Minibinder mutations against the Curtobacterium head-to-tail adaptor

The target is the head-to-tail adaptor from Curtobacterium.

Target sequence: MPEFEESLRDASPFETAILRDGVITAAELEEAQERKRVCMLDAGIRWKIFDDGTSEGEPVDGSALGSTEDVNATLQRCSRQFDRSVTYLFNEVRRNPEKQDDATITVACLRDAGVVGADYTERRWREENDSGAFAFNQWDPAATQCRLDPLGLWRR

Starting binder sequence: MSKEYKKLFEKAIERAKERIENGEADAIIVAVQEGDEEPAVAVERKPNETAEEAADEAEEELEELLEE

The two are predicted to dock like this:
Amino acid sequence: MPEFEESLRDASPFETAILRDGVITAAELEEAQERKRVCMLDAGIRWKIFDDGTSEGEPVDGSALGSTEDVNATLQRCSRQFDRSVTYLFNEVRRNPEKQDDATITVACLRDAGVVGADYTERRWREENDSGAFAFNQWDPAATQCRLDPLGLWRR
Amino acid sequence: MSKEYKKLFEKAIERAKERIENGEADAIIVAVQEGDEEPAVAVERKPNETAEEAADEAEEELEELLEE
Repeated sequence: MPEFEESLRDASPFETAILRDGVITAAELEEAQERKRVCMLDAGIRWKIFDDGTSEGEPVDGSALGSTEDVNATLQRCSRQFDRSVTYLFNEVRRNPEKQDDATITVACLRDAGVVGADYTERRWREENDSGAFAFNQWDPAATQCRLDPLGLWRR
Repeated sequence: MSKEYKKLFEKAIERAKERIENGEADAIIVAVQEGDEEPAVAVERKPNETAEEAADEAEEELEELLEE
């Protein structure tokens, strides 16, 4: 996969072993995320990874966190070592395995879900995506579904 | 970070603040990662009420001394 080549340039040994054959399995994804969770837990942080590009953490047993700078350094270290790219690349592949045009599949999904009308175009989606200011409610669960899984291949 | 991901980050921060305000957690770390870039991170924490309470008590004690 050409998209893996960029990530491999500076990958940790752990991620290199996963990425170099051009395929990420579900078991490899789970292992990468688990290794990152354990890395964060060793630093006193219970970590949760969501499927939308966000993550959350809480201090273990109510222990005090260090500064924001210390938390950031811990997250950067654990991510770089175990899951800088694996979760991202896995999600990119499963949402669009045939590498179709992103605007085409996303707008079709939004129209089918009723989030936008028939007059809403791929060109308009591209412009709004670039500006970050969508004319539709991007927080609507149906809009989120179309962002994460426009072809309906893996997400409920 | 793109504008889309900045808005996602801001929304996640707002939710974390609400959960802290509602007593669901004392601190929440929020992170957003766009692609394989380094994550953006924010740490939301309860305000420090003990220092503010101590300052208020000292002020009240001073006021009582002045009033007689």

All structures and binding effects here are computational predictions, with no experimental measurement behind them.

For binding to the target, A31Y is predicted to be harmful. Ala31 lies in the binder's first strand, hydrogen bonding backbone to backbone with target Ser55 and resting against target Trp47. Tyrosine keeps these contacts and adds side-chain contact with Ser55 and Leu75, but binder Asp36 loses its hydrogen bonds to target Ser7 and Arg84. The ring may be too bulky for a site so close to the paired strands.

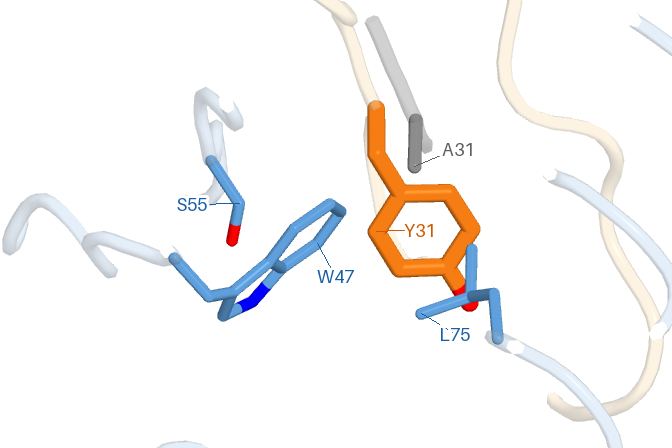
A31Y beside target Trp47, Ser55 and Leu75, with the old side chain in gray, the new one in orange and the target's residues in blue. Each close-up shows one of several predicted models, with close polar atoms joined by dashes; some don't hold up in repeat predictions, and the text doesn't count them.

Incorporating I29F is expected to leave affinity about the same. Ile29, in the same strand, sits among the target's hydrophobic Ile45, Trp47, Leu65 and Val71 and makes a backbone hydrogen bond with Gly57. Phenylalanine keeps that bond and the contacts with Leu65 and Val71, giving up Ile45 and Trp47. The site seems to tolerate a different shape, and the starting design remains the parent.

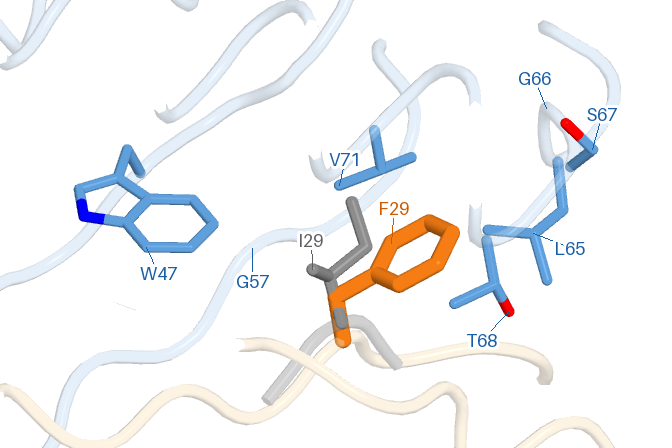
I29F among target Trp47, Gly57, Leu65 and Val71.

With G35V/E38Q installed, the design is modelled as an inferior binder. Both positions are in the loop after the binder's first strand. Gly35 grazes target Arg84 and Tyr88, while valine finds no lasting contact. Glu38 lies against target Gln76, whereas glutamine meets Leu75 and hydrogen bonds to Lys36 and the Asp83 backbone. Binder Gln33 also loses its bond to target Arg84. Either a stiffer loop or the missing charge could be responsible.

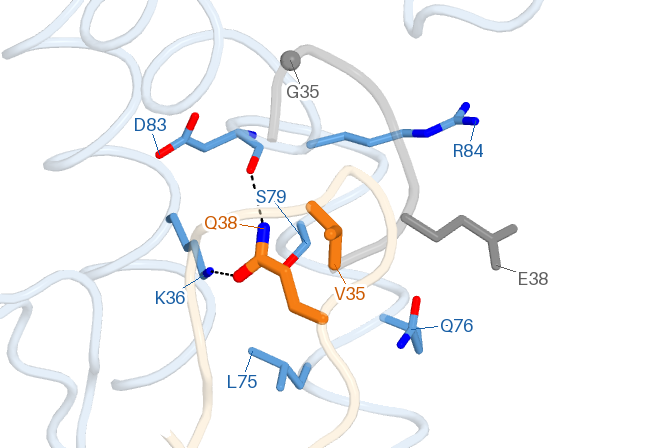
G35V/E38Q near target Lys36, Leu75, Gln76, Asp83 and Arg84, with the old binder laid onto the new pose.

It would seem that E4V/I29E leaves predicted affinity where it was. In the binder's first helix, position 4 trades a salt bridge with target Arg147 for contact with Phe134. Glu29 retains the backbone bond to target Gly57 and still touches Trp47 and Val71, though not Ile45 or Leu65. A charge in this hydrophobic patch would usually be costly, so either the site is forgiving or the two mutations offset each other.

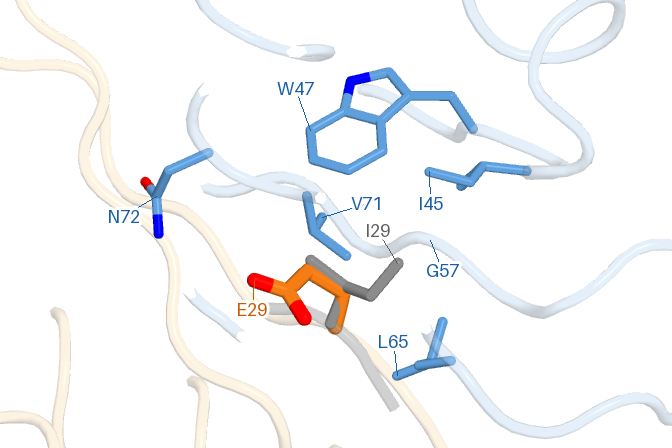
I29E among target Ile45, Trp47, Gly57, Leu65 and Val71.

If K7Q is applied to the binder, computed binding stays flat. Lys7, in the first helix, only brushes target Gly132, Gln138 and Trp139. Glutamine hydrogen bonds to Gln138 and settles against Trp139. These closer contacts bring no evident gain, perhaps because a bond at an exposed site merely replaces one with water.

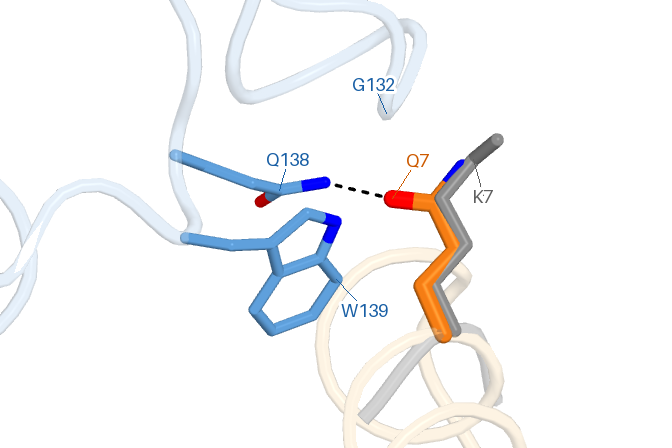
K7Q near target Gly132, Gln138 and Trp139.

The E4K/K7R variant is predicted to be better able to bind the target. Lys4 gives up the salt bridge that glutamate made with target Arg147 and hydrogen bonds to Asn129 instead. Arg7 lies along target Gly132 and Ala133 and hydrogen bonds to the Gly132 backbone, a good match for a guanidinium group. Together they may secure the start of the binder's helix, though neither can be credited alone. This variant becomes the parent.

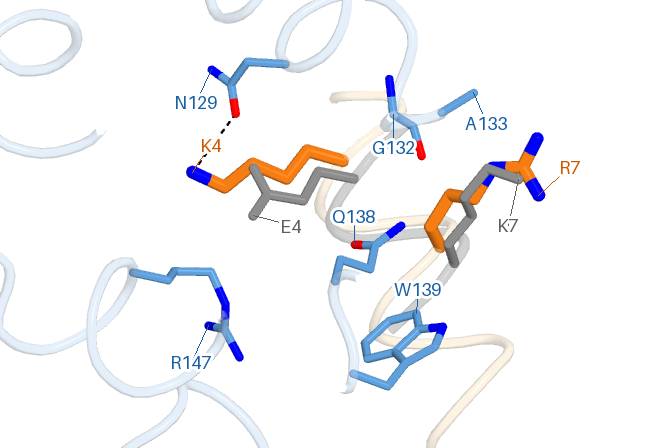
E4K/K7R near target Asn129, Gly132, Ala133 and Arg147.

For binding to the target, A42Q is computed to be inconsequential. Position 42 is in the binder's second strand, and neither alanine nor glutamine holds a contact with the target in this pose. The longer polar side chain appears to have nothing to engage.

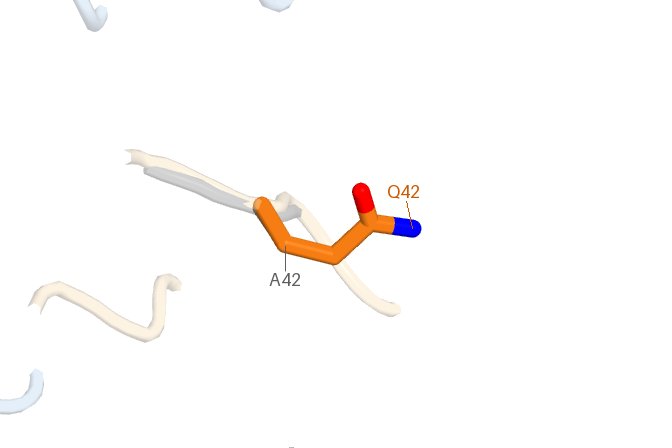
A42Q, with no target residue close enough to be drawn.

Incorporating K4L/E38A is predicted to reduce affinity sharply. Leu4 cannot make the hydrogen bond that lysine made with target Asn129, and it only skims Arg147. In the binder's loop, Glu38 rested against target Gln76, while the short alanine hardly reaches Asn72 and Leu75. Nearby, binder Gln33 loses its bond to the target's Arg84 backbone and binder Asp36 leaves target Ser85, suggesting that the whole loop is less well seated.

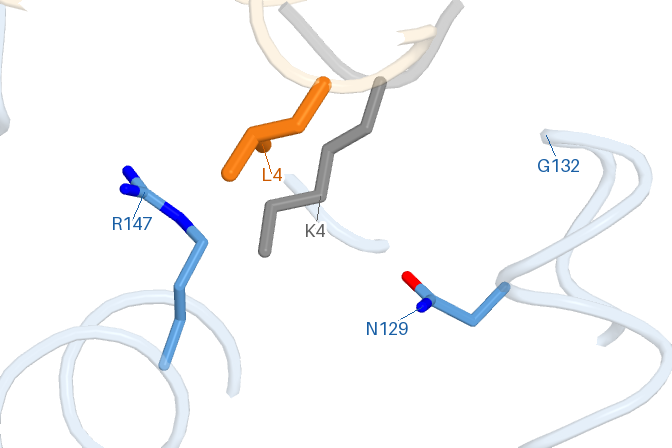
K4L near target Asn129, Gly132 and Arg147.

With K4L alone installed, the model gives an equivalent binder. The bond to target Asn129 is again lost, but Leu4 and binder Leu8 now lie against target Arg147, and binder Arg7 gains contact with target Trp139. Lysine therefore seems dispensable at position 4. The comparison also points to E38A as the main cause of the previous trial's large drop, at least alongside Leu4.

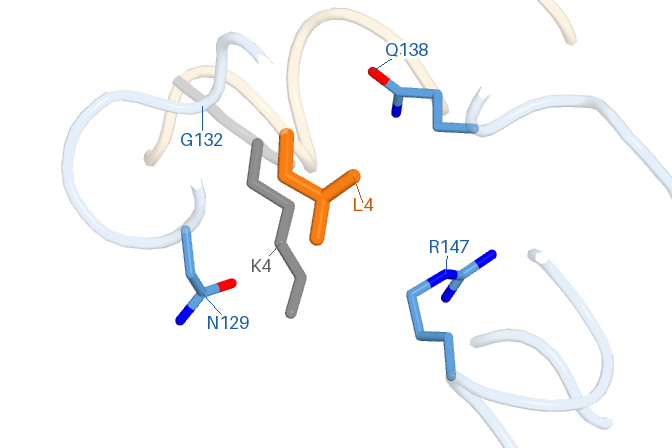
K4L beside target Asn129, Gly132, Gln138 and Arg147.

It would seem that A31S leaves predicted affinity higher. Serine keeps alanine's contact with target Trp47 and its backbone bond with Ser55, and is presumably small enough to fit where tyrosine fared poorly. In the binder's helix, Ala12 meets target Thr54, while Arg15 gains a salt bridge to target Asp52 and a hydrogen bond to Thr54. Similar helix contacts appeared with A31Y, so they do not by themselves explain the gain. A31S joins E4K/K7R in the parent.

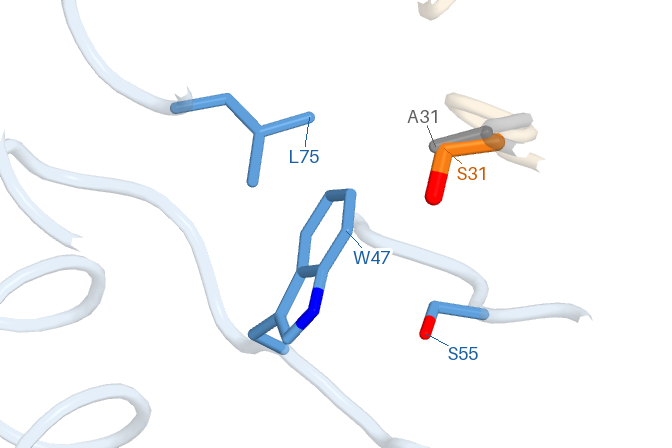
A31S beside target Trp47, Ser55 and Leu75.

If Q33R is applied to the binder, binding is expected to go down. Gln33, late in the first strand, pairs its backbone with target Gly53 and hydrogen bonds to the Arg84 backbone. Arginine keeps both and adds a bond to the Asp83 backbone, but brings its positive charge close to target Lys36. That repulsion may outweigh the extra bond.

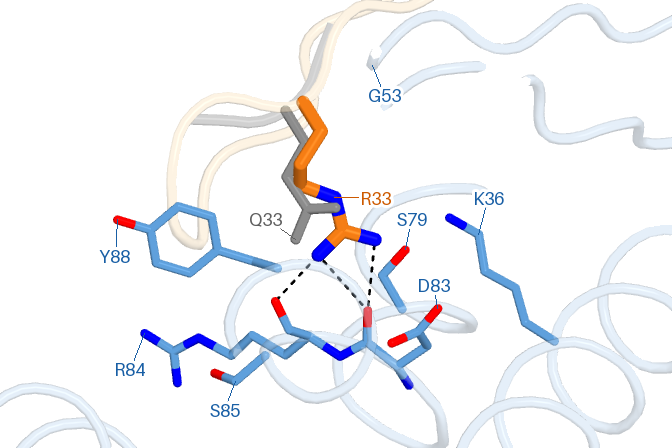
Q33R near target Lys36, Gly53, Asp83 and Arg84.

The Q33R/A42Q variant is predicted to be less able to bind the target. Here Arg33 also forms a salt bridge with target Asp83 and touches Tyr88, yet it remains close to Lys36. Gln42 now reaches the target, lying against Leu65 and bonding to the backbone of Gly66 and Ser67, while binder Glu44 loses its contact with Leu65. The added contacts do not rescue the arginine variant.

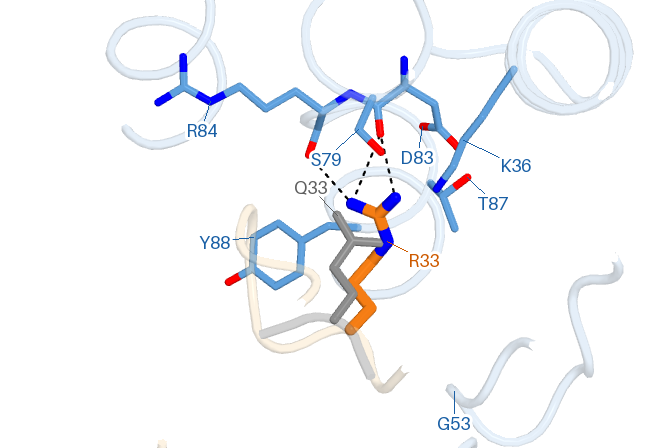
Q33R among target Lys36, Gly53, Asp83, Arg84 and Tyr88.

For binding to the target, K11R is modelled as making little difference. Lys11, in the binder's first helix, lies against target Trp139, and arginine does the same. Both offer a long aliphatic stem and a positive tip, which suit an aromatic ring and probably make them interchangeable here.

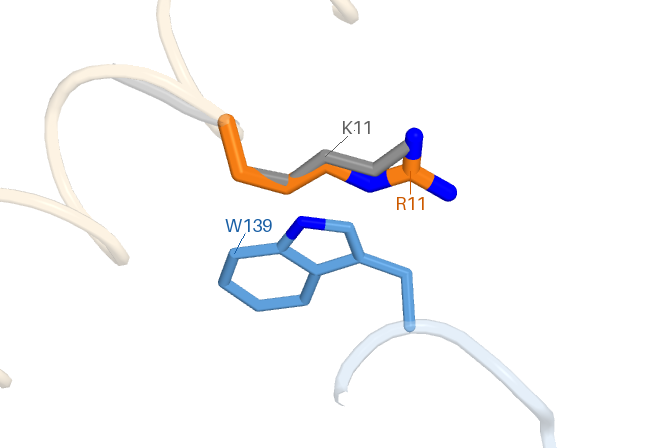
K11R beside target Trp139.

Incorporating A25G/Q33E is expected to reduce affinity. Ala25, in the loop before the binder's first strand, makes slight contact with target Glu58, which glycine loses. Glu33 keeps the backbone pairing with target Gly53 but shifts from Arg84 to Tyr88. Unlike glutamine, a charged carboxylate cannot donate a hydrogen bond to a backbone carbonyl, which may matter here. Added flexibility from the glycine could also contribute.

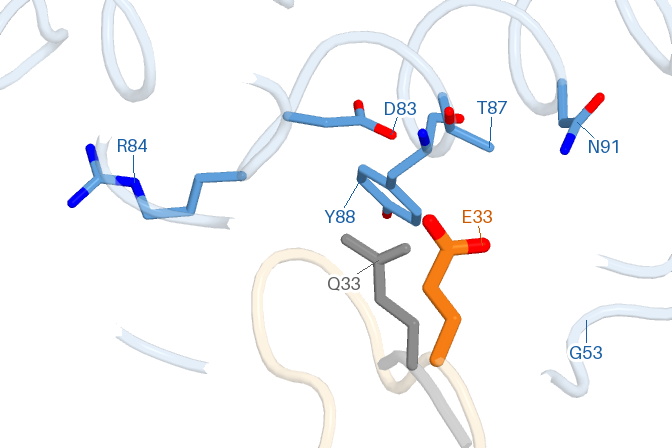
Q33E near target Gly53, Asp83, Arg84 and Tyr88.

With K3M installed, the design is predicted to be an equivalent binder. Lys3, at the start of the first helix, rests against target Ser131, and methionine takes its place there. Binder Arg7 loses its hydrogen bond to the target's Gly132 backbone at no apparent net cost. The contact at position 3 does not seem to need a charge.

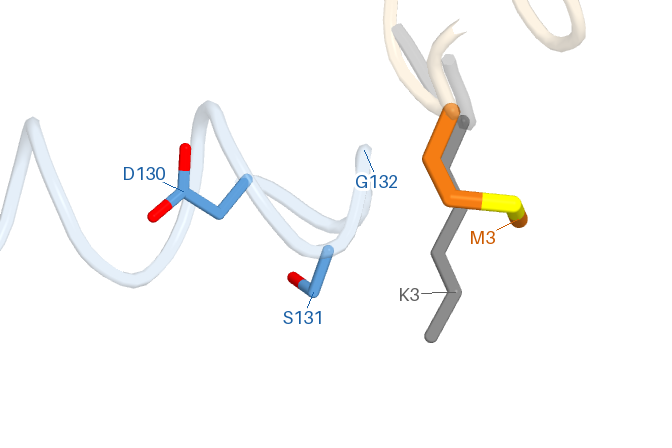
K3M near target Asp130, Ser131 and Gly132.

It would seem that Q33R/E61Q leaves computed affinity lower. Arg33 again makes a salt bridge with target Asp83 while sitting near Lys36. In the binder's second helix, Glu61 hydrogen bonds to target Thr68, but glutamine makes only glancing contact. Since Q33R is unfavorable by itself, the cost of losing this bond is unclear.

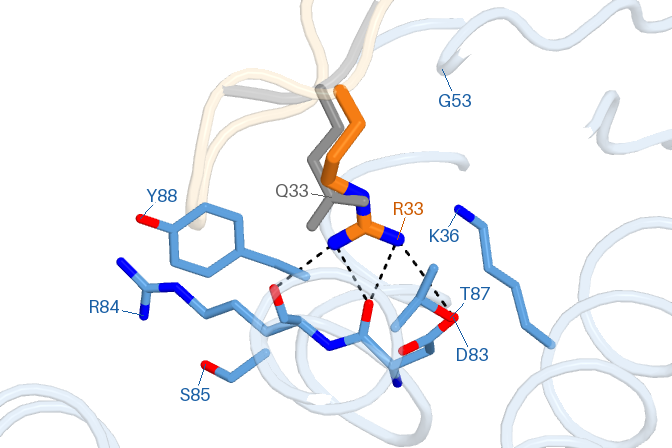
Q33R near target Lys36, Gly53, Asp83 and Arg84.

If A25I/A42Q is applied to the binder, predicted binding goes down. Ile25 makes fuller contact with target Glu58 than alanine did, placing a hydrophobic group beside an acidic one. Gln42 meets target Leu65 and bonds to the Gly66 backbone, and binder Glu44 again loses Leu65. A42Q was neutral earlier, which casts suspicion on A25I, but that was in a different parent where Gln42 did not reach the target.

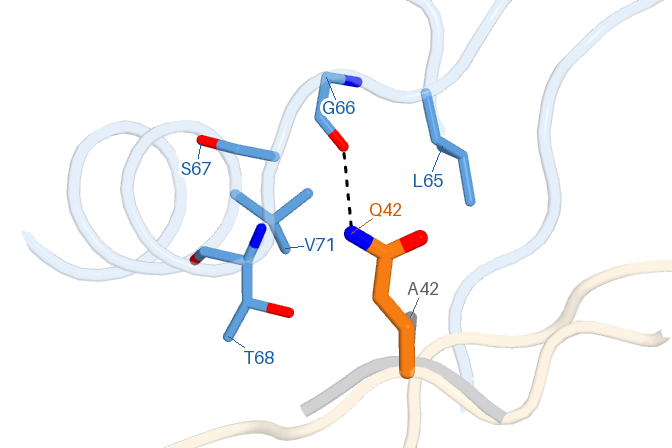
A42Q near target Leu65, Gly66 and Ser67.

The I28F variant is expected to be less able to bind the target. Ile28, in the binder's first strand, lies against target Glu56, and phenylalanine extends across Glu58 as well. Binder Arg19 gains side-chain packing with Glu56 but loses its salt bridge to Glu58. The ring probably intrudes on an acidic patch better served by the arginine.

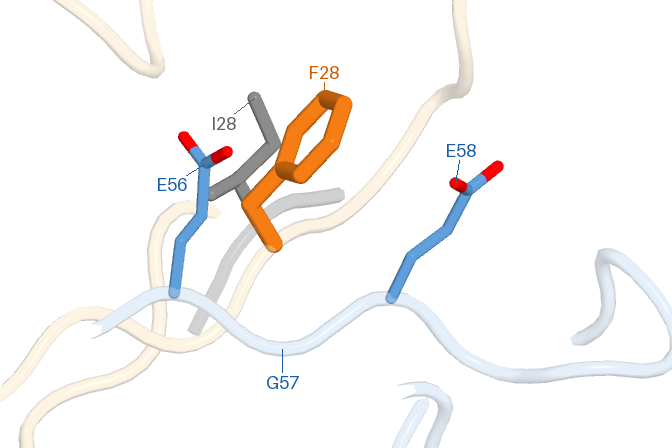
I28F beside target Glu56, Gly57 and Glu58.

For binding to the target, R19M/V30G is predicted to be very harmful. Arg19, in the binder's first helix, forms salt bridges with target Glu56 and Glu58, while neutral methionine only brushes Glu56. Binder Arg15 also loses its salt bridge to target Asp52. Position 30 has little contact with target Ser55 as either valine or glycine, but glycine tends to destabilize a strand. Lost charge pairing and a looser fold could both contribute.

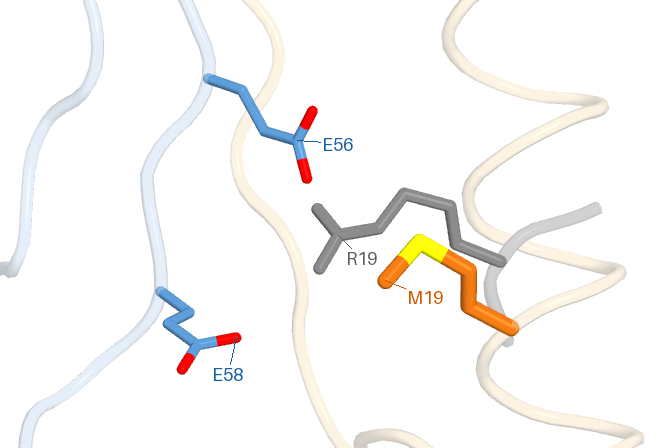
R19M near target Glu56 and Glu58.

The best design overall carries E4K/K7R/A31S. It is predicted to bind far better than the starting design, and its interface is modelled with confidence.

Final binder sequence: MSKKYKRLFEKAIERAKERIENGEADAIIVSVQEGDEEPAVAVERKPNETAEEAADEAEEELEELLEE

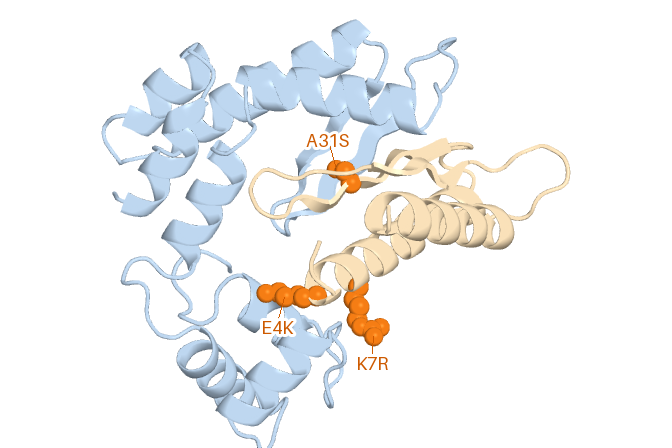
The final complex, with the target in pale blue, the binder in pale orange and the side chains that differ from the start as orange spheres.

The predictions favor a binder whose first strand pairs through positions 29, 31 and 33 with target Gly57, Ser55 and Gly53. Position 31 does best with a small side chain against target Trp47, serine ahead of alanine, while tyrosine is disfavored. Position 33 favors neutral glutamine bonding to the target's Arg84 backbone. Isoleucine at 29 covers the target's hydrophobic patch, although this position tolerates other side chains.

Along the first helix, the favored design sets Arg15 and Arg19 against the target's acidic Asp52, Glu56 and Glu58, and lysine or arginine at 11 against target Trp139. Arg7, which reaches target Gly132, is favored in combination with Lys4, while positions 3 and 4 also accept methionine and leucine respectively. In the loop, the predictions support keeping Glu38, which in the final model forms a salt bridge with target Lys36 and a hydrogen bond with Ser79.

The predictions argue against aromatic bulk at 28 or 31, arginine at 33 near target Lys36, alanine at 38, and removing the Arg19 charge together with the Val30 side chain. Extra contacts alone are a poor guide, since several mutations add them and still lower predicted affinity.